# Shaping a minibinder against a bacterial UPF0311 protein

The target was the bacterial UPF0311 protein SAMN02745775_1011034, or possibly one domain of it.

Target sequence: MENDMLSARPGATPAIRFVAEVRAAVGAPVSLGAGPNGERRVIAILGGTIEGPGLRGEVLPGGADFQLIRPDGVAEIEARYTLCLDDGALVQVTNRGLRHASPDDMARLLRGEPVPPERVYFRTTPVFEAVAAPHLWLTRSLFLGYGERRPDSVLIRIYAV

Its site combined strand residues (Leu46 to Gly48, Gly57 to Val59, Gly62, Thr82, Cys84, Leu85 and Gly88 to Leu90) with the loop residues Leu60, Pro61 and Asp86. A 63-residue minibinder faced this surface with its second and third helices.

Starting binder: MEELRREVIRRIEALLRDPYTTGYEKAYLRGVLEKVRKAKDEKELRSKLRIAEFIEAKAAARR

Structure prediction before any mutation:
Amino acid sequence: MENDMLSARPGATPAIRFVAEVRAAVGAPVSLGAGPNGERRVIAILGGTIEGPGLRGEVLPGGADFQLIRPDGVAEIEARYTLCLDDGALVQVTNRGLRHASPDDMARLLRGEPVPPERVYFRTTPVFEAVAAPHLWLTRSLFLGYGERRPDSVLIRIYAV
Amino acid sequence: MEELRREVIRRIEALLRDPYTTGYEKAYLRGVLEKVRKAKDEKELRSKLRIAEFIEAKAAARR
């Protein structure tokens, strides 16, 4: 029987450990316009890096964030892209999350203008698909992402739970 | 290792001239090319070869 300290103590903070940081360049959004459920936007992922003790490599171009801006102003993020790790292994990422801020700050973000990160909620739950043996642990863990939108990039710090 | 380096460079340079490689892919590949020129071991070169192969497949799909 294992260690289940998180389930055994009410109010305990779950243990997490830092895995890697993704830095991705993104293109200008292409909008489908506003519908009953909000505005659908497709945002190309142009490439980038992933660096950290658990993962190191490149974010490949050709992915996208299939983002929905809800009527209440919350952005629902669904980014899909491929990593090429330093050992040549390919890993597919599906990263879903939420981003929101005050209406004024959200408008600035949507225009690509800087907003202090502490004024923006940006959290994700990335999921990995891996087949190479050294990376199969990615398929047996859950992850949290802490995001930051910058003028020409998006940063996601990834933690394992 | 030098033969592998030359092969990876040749493939990336071909992608940079390919009309079916997008402008964004070309910008990304210029960075990859610099890493290939500076790579210190065969493992790194093979990783960059995988990147070239990935983008080659995407360019081919657009033809």

Every structure and verdict here came from prediction, and no affinity was measured. Each candidate was built from the working design, the best up to that point, and compared with it. All changes were to the binder.

## 1. Positions 28, 54 and 58

The first candidate had proline in place of Tyr28, tyrosine in place of Phe54 and phenylalanine in place of Lys58. It ranked far lower, with no reliable placement on the target.

From helix 2, Tyr28 had rested against the target's Gly47 and Pro61 and hydrogen-bonded to its Glu58. From helix 3, Phe54 had covered target Leu60 and Thr82, while Lys58 grazed target Gly62. Proline tends to disrupt helices, making it a suspect, but the changes were not separated.

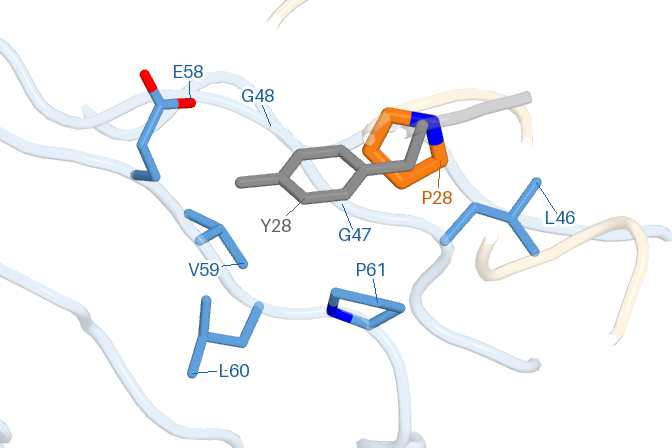
Proline in place of Tyr28 near target Gly47, Glu58 and Pro61, with the old side chain gray, the new one orange and target residues blue. In every panel, a dashed line is a polar contact in that particular model; only those that persist from model to model count as bonds in the text.

## 2. Positions 25, 48 and 55

Lysine in place of Glu25, arginine in place of Lys48 and alanine in place of Ile55 were together strongly disfavored by the calculation.

Lys48, on helix 3, had formed a salt bridge with target Glu58, while Glu25 and Ile55 only brushed target Pro61. Arginine keeps the positive charge, and with the new complex uncertain, no single change could be blamed.

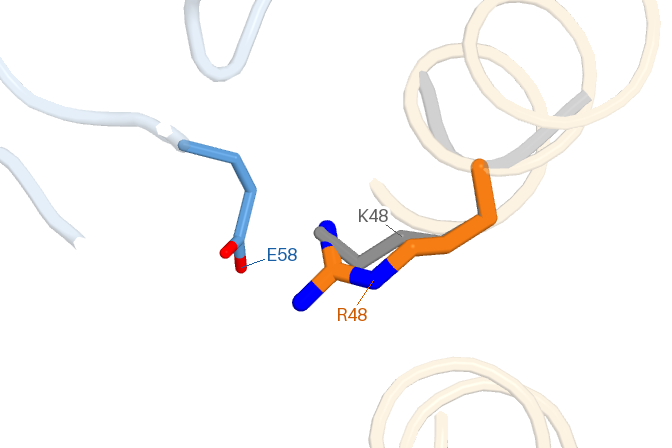
Arginine in place of Lys48, overlaid on the earlier pose beside target Glu58.

## 3. Position 35

Leucine in place of Lys35, on helix 2, was predicted to impair binding severely.

The lysine had paired with target Glu58, and without it no dependable complex emerged. Leucine cannot balance a carboxylate, so the lost salt bridge was the likely cause.

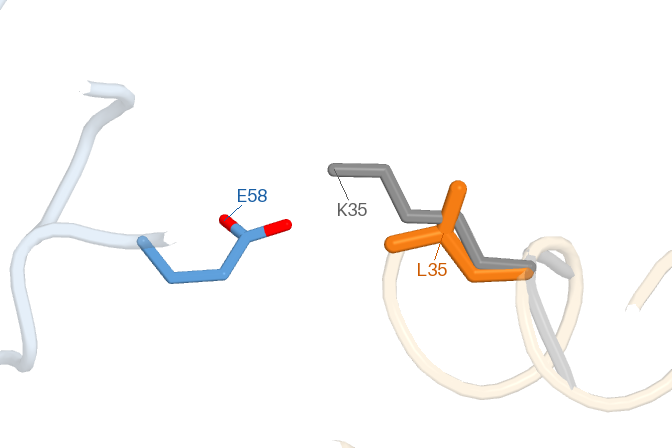
Leucine in place of Lys35, overlaid on the earlier pose beside target Glu58.

## 4. Positions 24, 28 and 43

With leucine in place of Tyr24, phenylalanine in place of Tyr28 and glutamate in place of Lys43, the ranking stayed about level, and none was kept.

On helix 2, Leu24 preserved the contact with target Leu46, while Phe28 gave up the hydrogen bond to target Glu58 and reached Leu60. On helix 3, position 43 switched from target Asp86 to Asp87. Gains and losses may have cancelled.

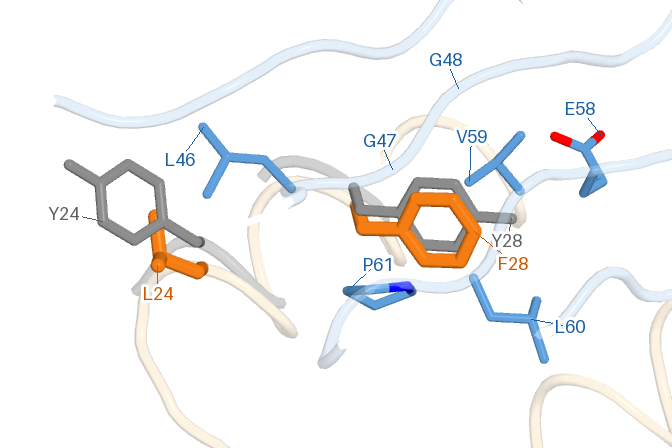
Phenylalanine in place of Tyr28 and leucine in place of Tyr24, near target Leu46, Glu58, Leu60 and Pro61.

## 5. Position 54

Tyrosine in place of Phe54, now alone, had an essentially neutral predicted effect and was not adopted.

The ring still lay against target Leu60 and Thr82, and its hydroxyl added a hydrogen bond to Thr82. The binder's Tyr28 also reached Leu60. A hydroxyl must shed water to make such a bond, which may explain the lack of gain.

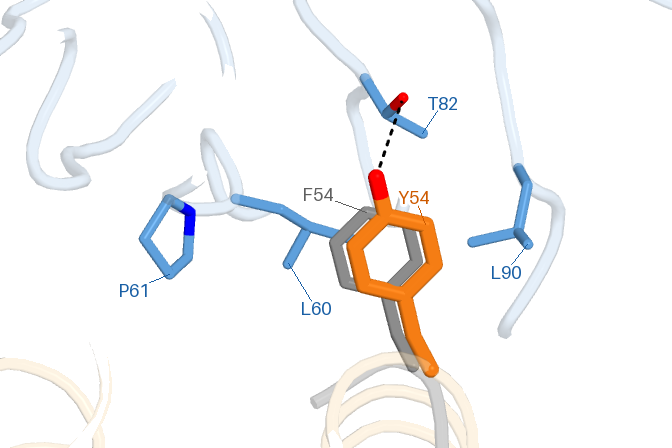
Tyrosine in place of Phe54, near target Leu60, Thr82 and Leu90.

## 6. Position 28

A candidate with isoleucine in place of Tyr28 ranked much lower.

Its binding arrangement was unresolved. Isoleucine is hydrophobic but short and branched, and probably could not replace a flat ring lying across the target's Gly47 and Pro61. Glycine leaves the backbone exposed, offering a natural resting place for an aromatic face.

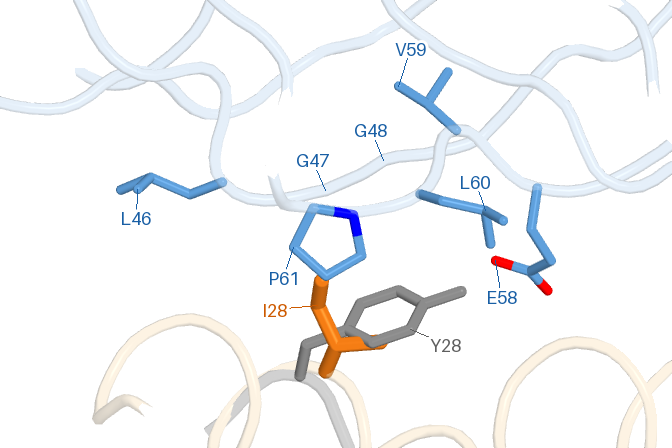
Isoleucine in place of Tyr28, overlaid on the earlier pose near target Gly47, Glu58 and Pro61.

## 7. Position 54

For leucine in place of Phe54, the predicted effect was strongly negative.

The phenyl ring had spanned target Leu60 and Thr82, and the leucine version could not be placed with confidence. Since tyrosine had been tolerated, this spot seemed to need the breadth of an aromatic ring.

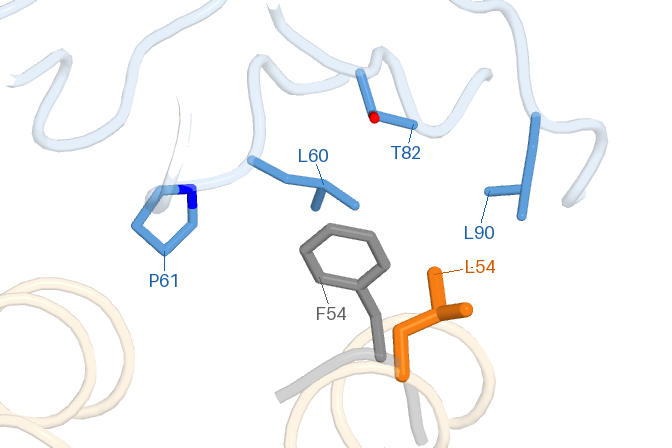
Leucine in place of Phe54, near target Leu60, Thr82 and Leu90.

## 8. Positions 51, 54 and 55

Helix 3 received tyrosine in place of Ile51, tyrosine in place of Phe54 and phenylalanine in place of Ile55. The calculation heavily disfavored the combination.

Ile51 had nestled among target Glu58, Leu60 and Cys84, with Ile55 just reaching Pro61. No trustworthy pose remained. Tyr54 alone had been harmless, so crowding from the other new rings was a plausible explanation.

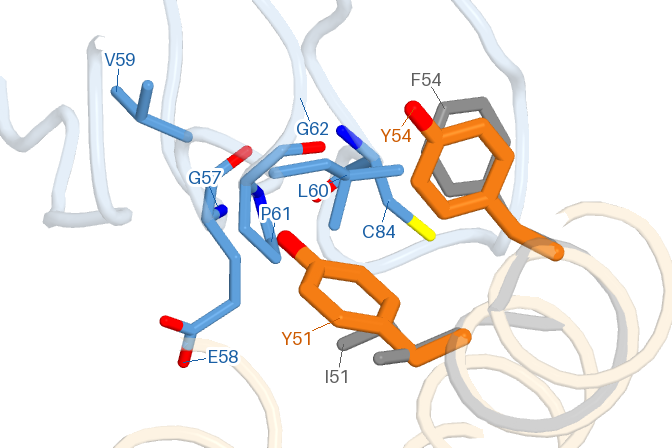
Tyrosines in place of Ile51 and Phe54, overlaid on the earlier pose near target Glu58, Leu60 and Cys84.

## 9. Position 47

Asparagine in place of Ser47, on helix 3, ranked lower.

Serine had only skimmed target Cys84, Leu85 and Asp86, and the new model was too uncertain to show contacts. Asparagine's polar amide may have found no suitable partner, and it is also a poor helix former.

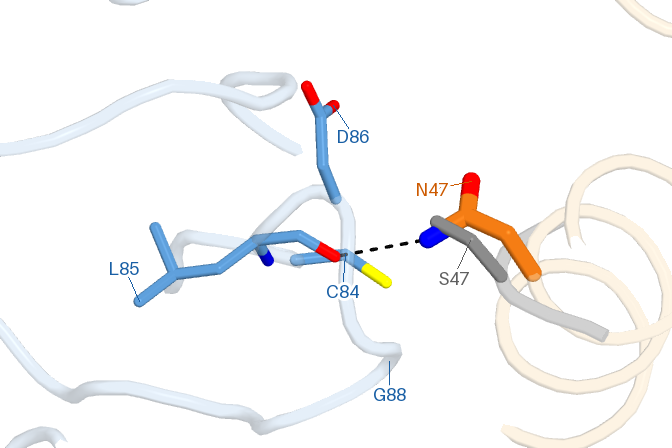
Asparagine in place of Ser47, near target Cys84, Leu85 and Asp86.

## 10. Position 28

Phenylalanine in place of Tyr28, on its own, was predicted to improve binding, and this candidate became the working design.

The ring stayed against the target's Gly47 and Pro61, lost the hydrogen bond to Glu58 and gained contact with Leu60. In this setting, extra nonpolar packing apparently outweighed the hydroxyl.

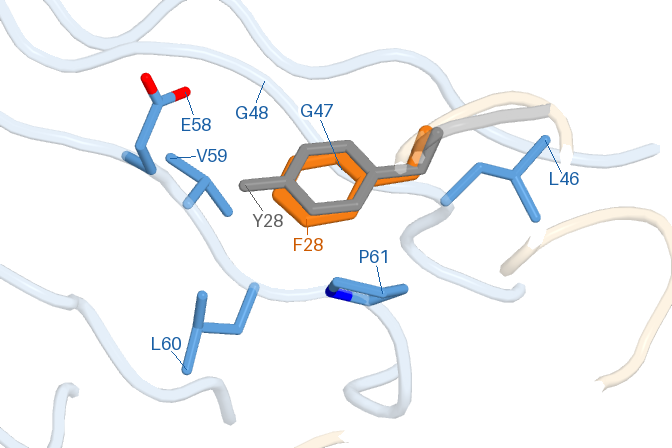
Phenylalanine in place of Tyr28, near target Gly47, Glu58, Leu60 and Pro61.

## 11. Position 47

The calculation favored methionine in place of Ser47, and the change was carried forward.

In the working design, serine had hydrogen-bonded to the backbone of target Leu85 and leaned on Asp86. Methionine surrendered that bond but stretched along target Gly57, Glu58, Cys84, Leu85 and Asp86. Its long, flexible, nonpolar chain probably filled space that serine had left open.

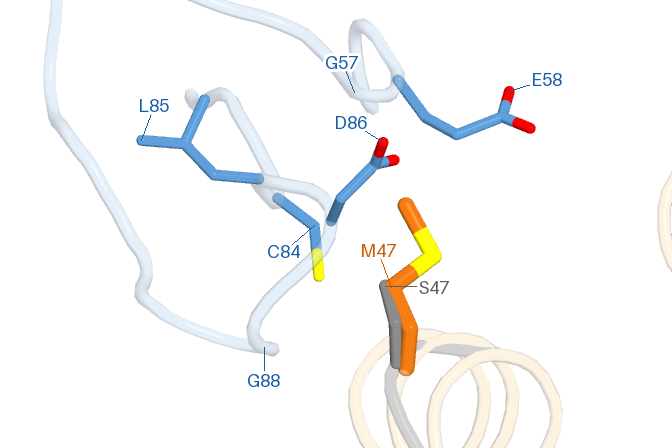
Methionine in place of Ser47, near target Gly57, Glu58, Cys84, Leu85 and Asp86.

## 12. Position 47

Valine in place of Met47 had a negative predicted effect.

Valine made only glancing contact with the target from Cys84 to Gly88 and no longer reached Gly57 or Glu58. The binder's Ile51 also lost touch with target Glu58. Being nonpolar seemed insufficient without methionine's length.

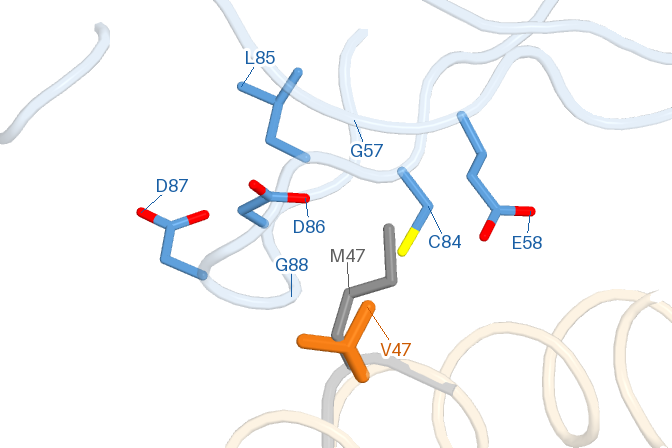
Valine in place of Met47, near target Gly57, Glu58 and Cys84 to Gly88.

## 13. Position 47

With aspartate in place of Met47, the candidate ranked far lower.

No convincing complex was found. The change removed methionine's broad contact and put a negative charge near the target's acidic Glu58 and Asp86, so repulsion probably compounded the lost packing.

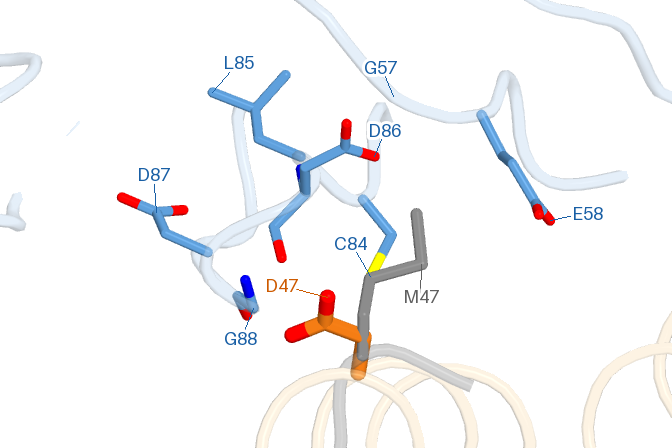
Aspartate in place of Met47, near target Glu58, Cys84 and Asp86.

## 14. Position 50

Isoleucine in place of Arg50, on helix 3, was predicted to impair binding greatly.

Arginine had lain against target Gly88 and Leu90 while hydrogen-bonding to the Gly88 backbone. Isoleucine touched Cys84 and Gly88, but made no such bond and missed Leu90. Elsewhere, the binder's Glu25, Met47 and Ile51 lost contact with target Pro61, Leu85 and Glu58, respectively. This suggested that arginine helped seat the whole binder.

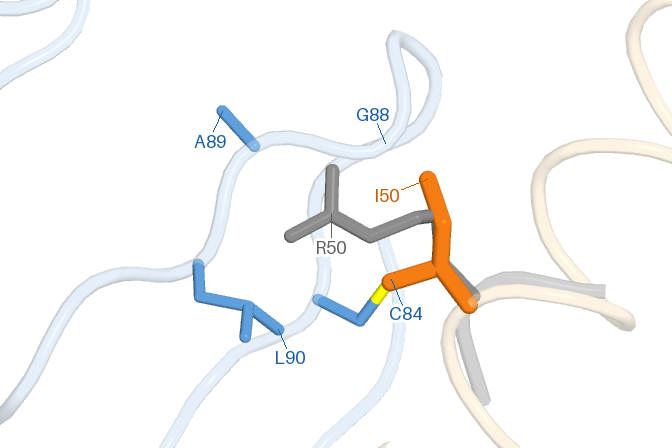
Isoleucine in place of Arg50, near target Cys84, Gly88 and Leu90.

## 15. Positions 22, 37 and 54

This candidate combined alanine in place of Thr22, lysine in place of Arg37 and tyrosine in place of Phe54. It ranked higher, and all three entered the working design.

Neither position 22, in a loop, nor position 37, on helix 2, held a steady target contact before or after. Tyr54 kept target Leu60 and Thr82 and added Leu90. The binder's Tyr24 moved from target Leu46 to Pro61 and Gly62, its Lys43 met target Asp86, and its Glu25 eased away from Pro61. Tyr54 alone had been neutral earlier, so the gain could be credited only to the set.

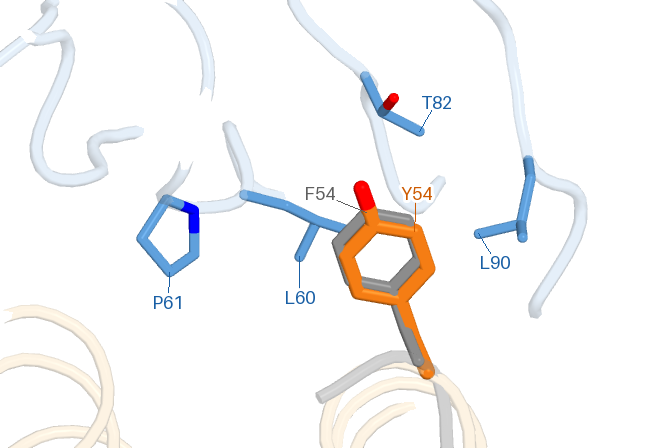
Tyrosine in place of Phe54, near target Leu60, Thr82 and Leu90.

## 16. Position 28

Tyrosine in place of Phe28 restored the original residue and left predicted binding about the same. The working design kept phenylalanine.

The hydrogen bond to target Glu58 returned and the Leu60 contact disappeared. This time the trade came out even, suggesting that phenylalanine's earlier advantage depended on the surrounding design.

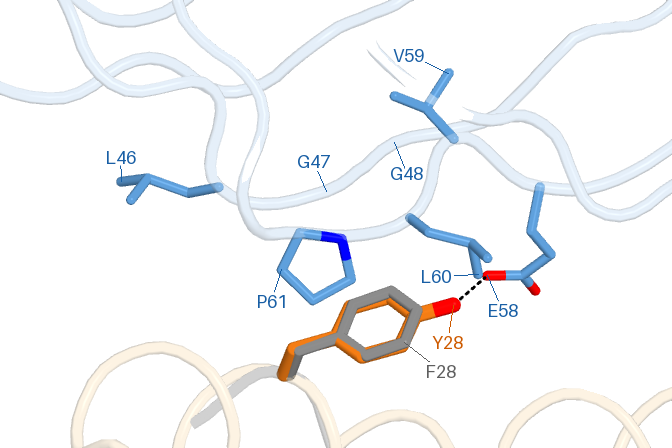
Tyrosine in place of Phe28, near target Gly47, Glu58, Leu60 and Pro61.

## 17. Position 25

Leucine in place of Glu25, on helix 2, was strongly disfavored by the calculation.

Glutamate had scarcely reached target Pro61, whereas leucine settled against it. The contacts did not explain the drop, and closer packing was no guarantee of a higher rank.

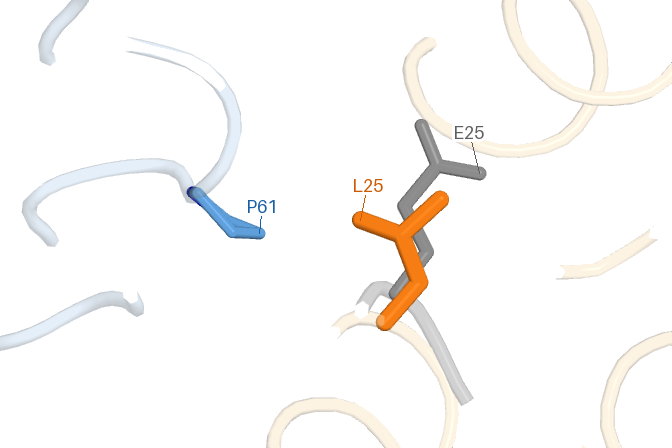
Leucine in place of Glu25, beside target Pro61.

## 18. Positions 28, 50 and 58

Tryptophan in place of Phe28, asparagine in place of Arg50 and glutamine in place of Lys58 had a very negative predicted effect.

The binder's position became uncertain. Phe28 had covered the target's Gly47, Leu60 and Pro61; Arg50 had touched Cys84 and Leu90 and bonded to the Gly88 backbone; the binder's Lys58 had been peripheral. Losing arginine fitted candidate 14, though tryptophan's bulk or the glutamine could also have contributed.

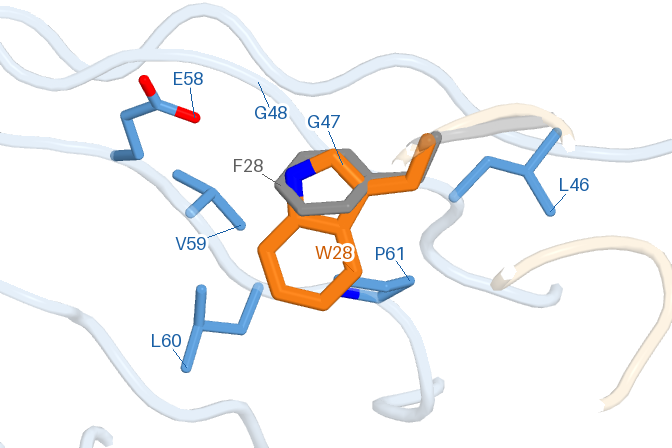
Tryptophan in place of Phe28, overlaid on the earlier pose near target Gly47, Leu60 and Pro61.

## 19. Position 24

Leucine in place of Tyr24 ranked lower and was set aside.

Tyrosine had covered target Pro61 and Gly62, while leucine only grazed Pro61, probably for lack of reach. The same change had been part of a neutral combination in candidate 4, but position 24 then faced target Leu46.

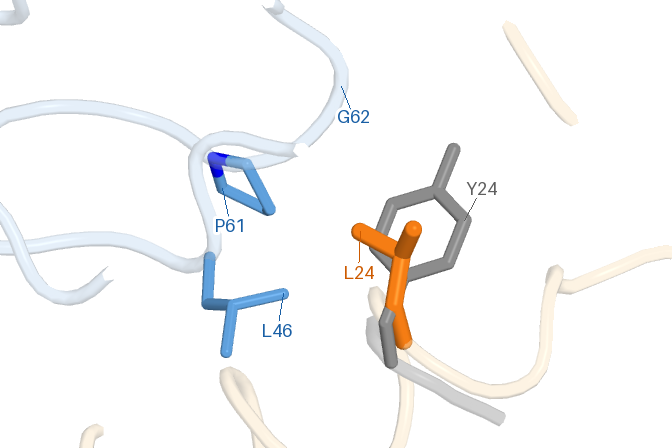
Leucine in place of Tyr24, near target Leu46, Pro61 and Gly62.

## The final design

Candidate 15 was the best overall, ranking far above the start with a confidently predicted interface. It carried alanine in place of Thr22, phenylalanine in place of Tyr28, lysine in place of Arg37, methionine in place of Ser47 and tyrosine in place of Phe54.

Final binder: MEELRREVIRRIEALLRDPYTAGYEKAFLRGVLEKVKKAKDEKELRMKLRIAEYIEAKAAARR

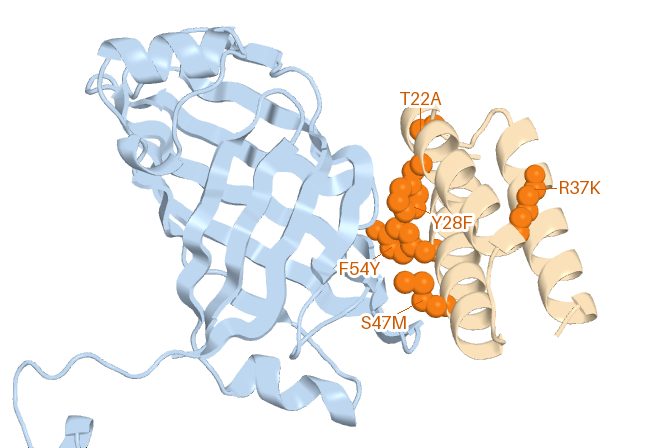
The final complex, with the target pale blue, the binder pale orange and side chains that differ from the start as orange spheres.

## What this target wants

The predictions favored aromatic rings around the target's Leu60 and Pro61: phenylalanine or tyrosine at binder positions 28 and 54, and tyrosine at 24 in the final pose. Smaller aliphatic replacements ranked lower when tried alone.

At binder position 47, they favored the long, nonpolar methionine over serine, valine and especially aspartate. At 50, they favored arginine, which could both pack and hydrogen-bond to the target's Gly88 backbone. Lys35 and Lys48 paired with target Glu58, and Ile51 sat against Leu60 and Cys84, though of these only Lys35 was tested alone.

The calculations argued against removing the charge at binder position 35, putting leucine at 25, or crowding helix 3 with more rings. They favored side chains with the reach and shape to cover this surface while preserving its polar anchors.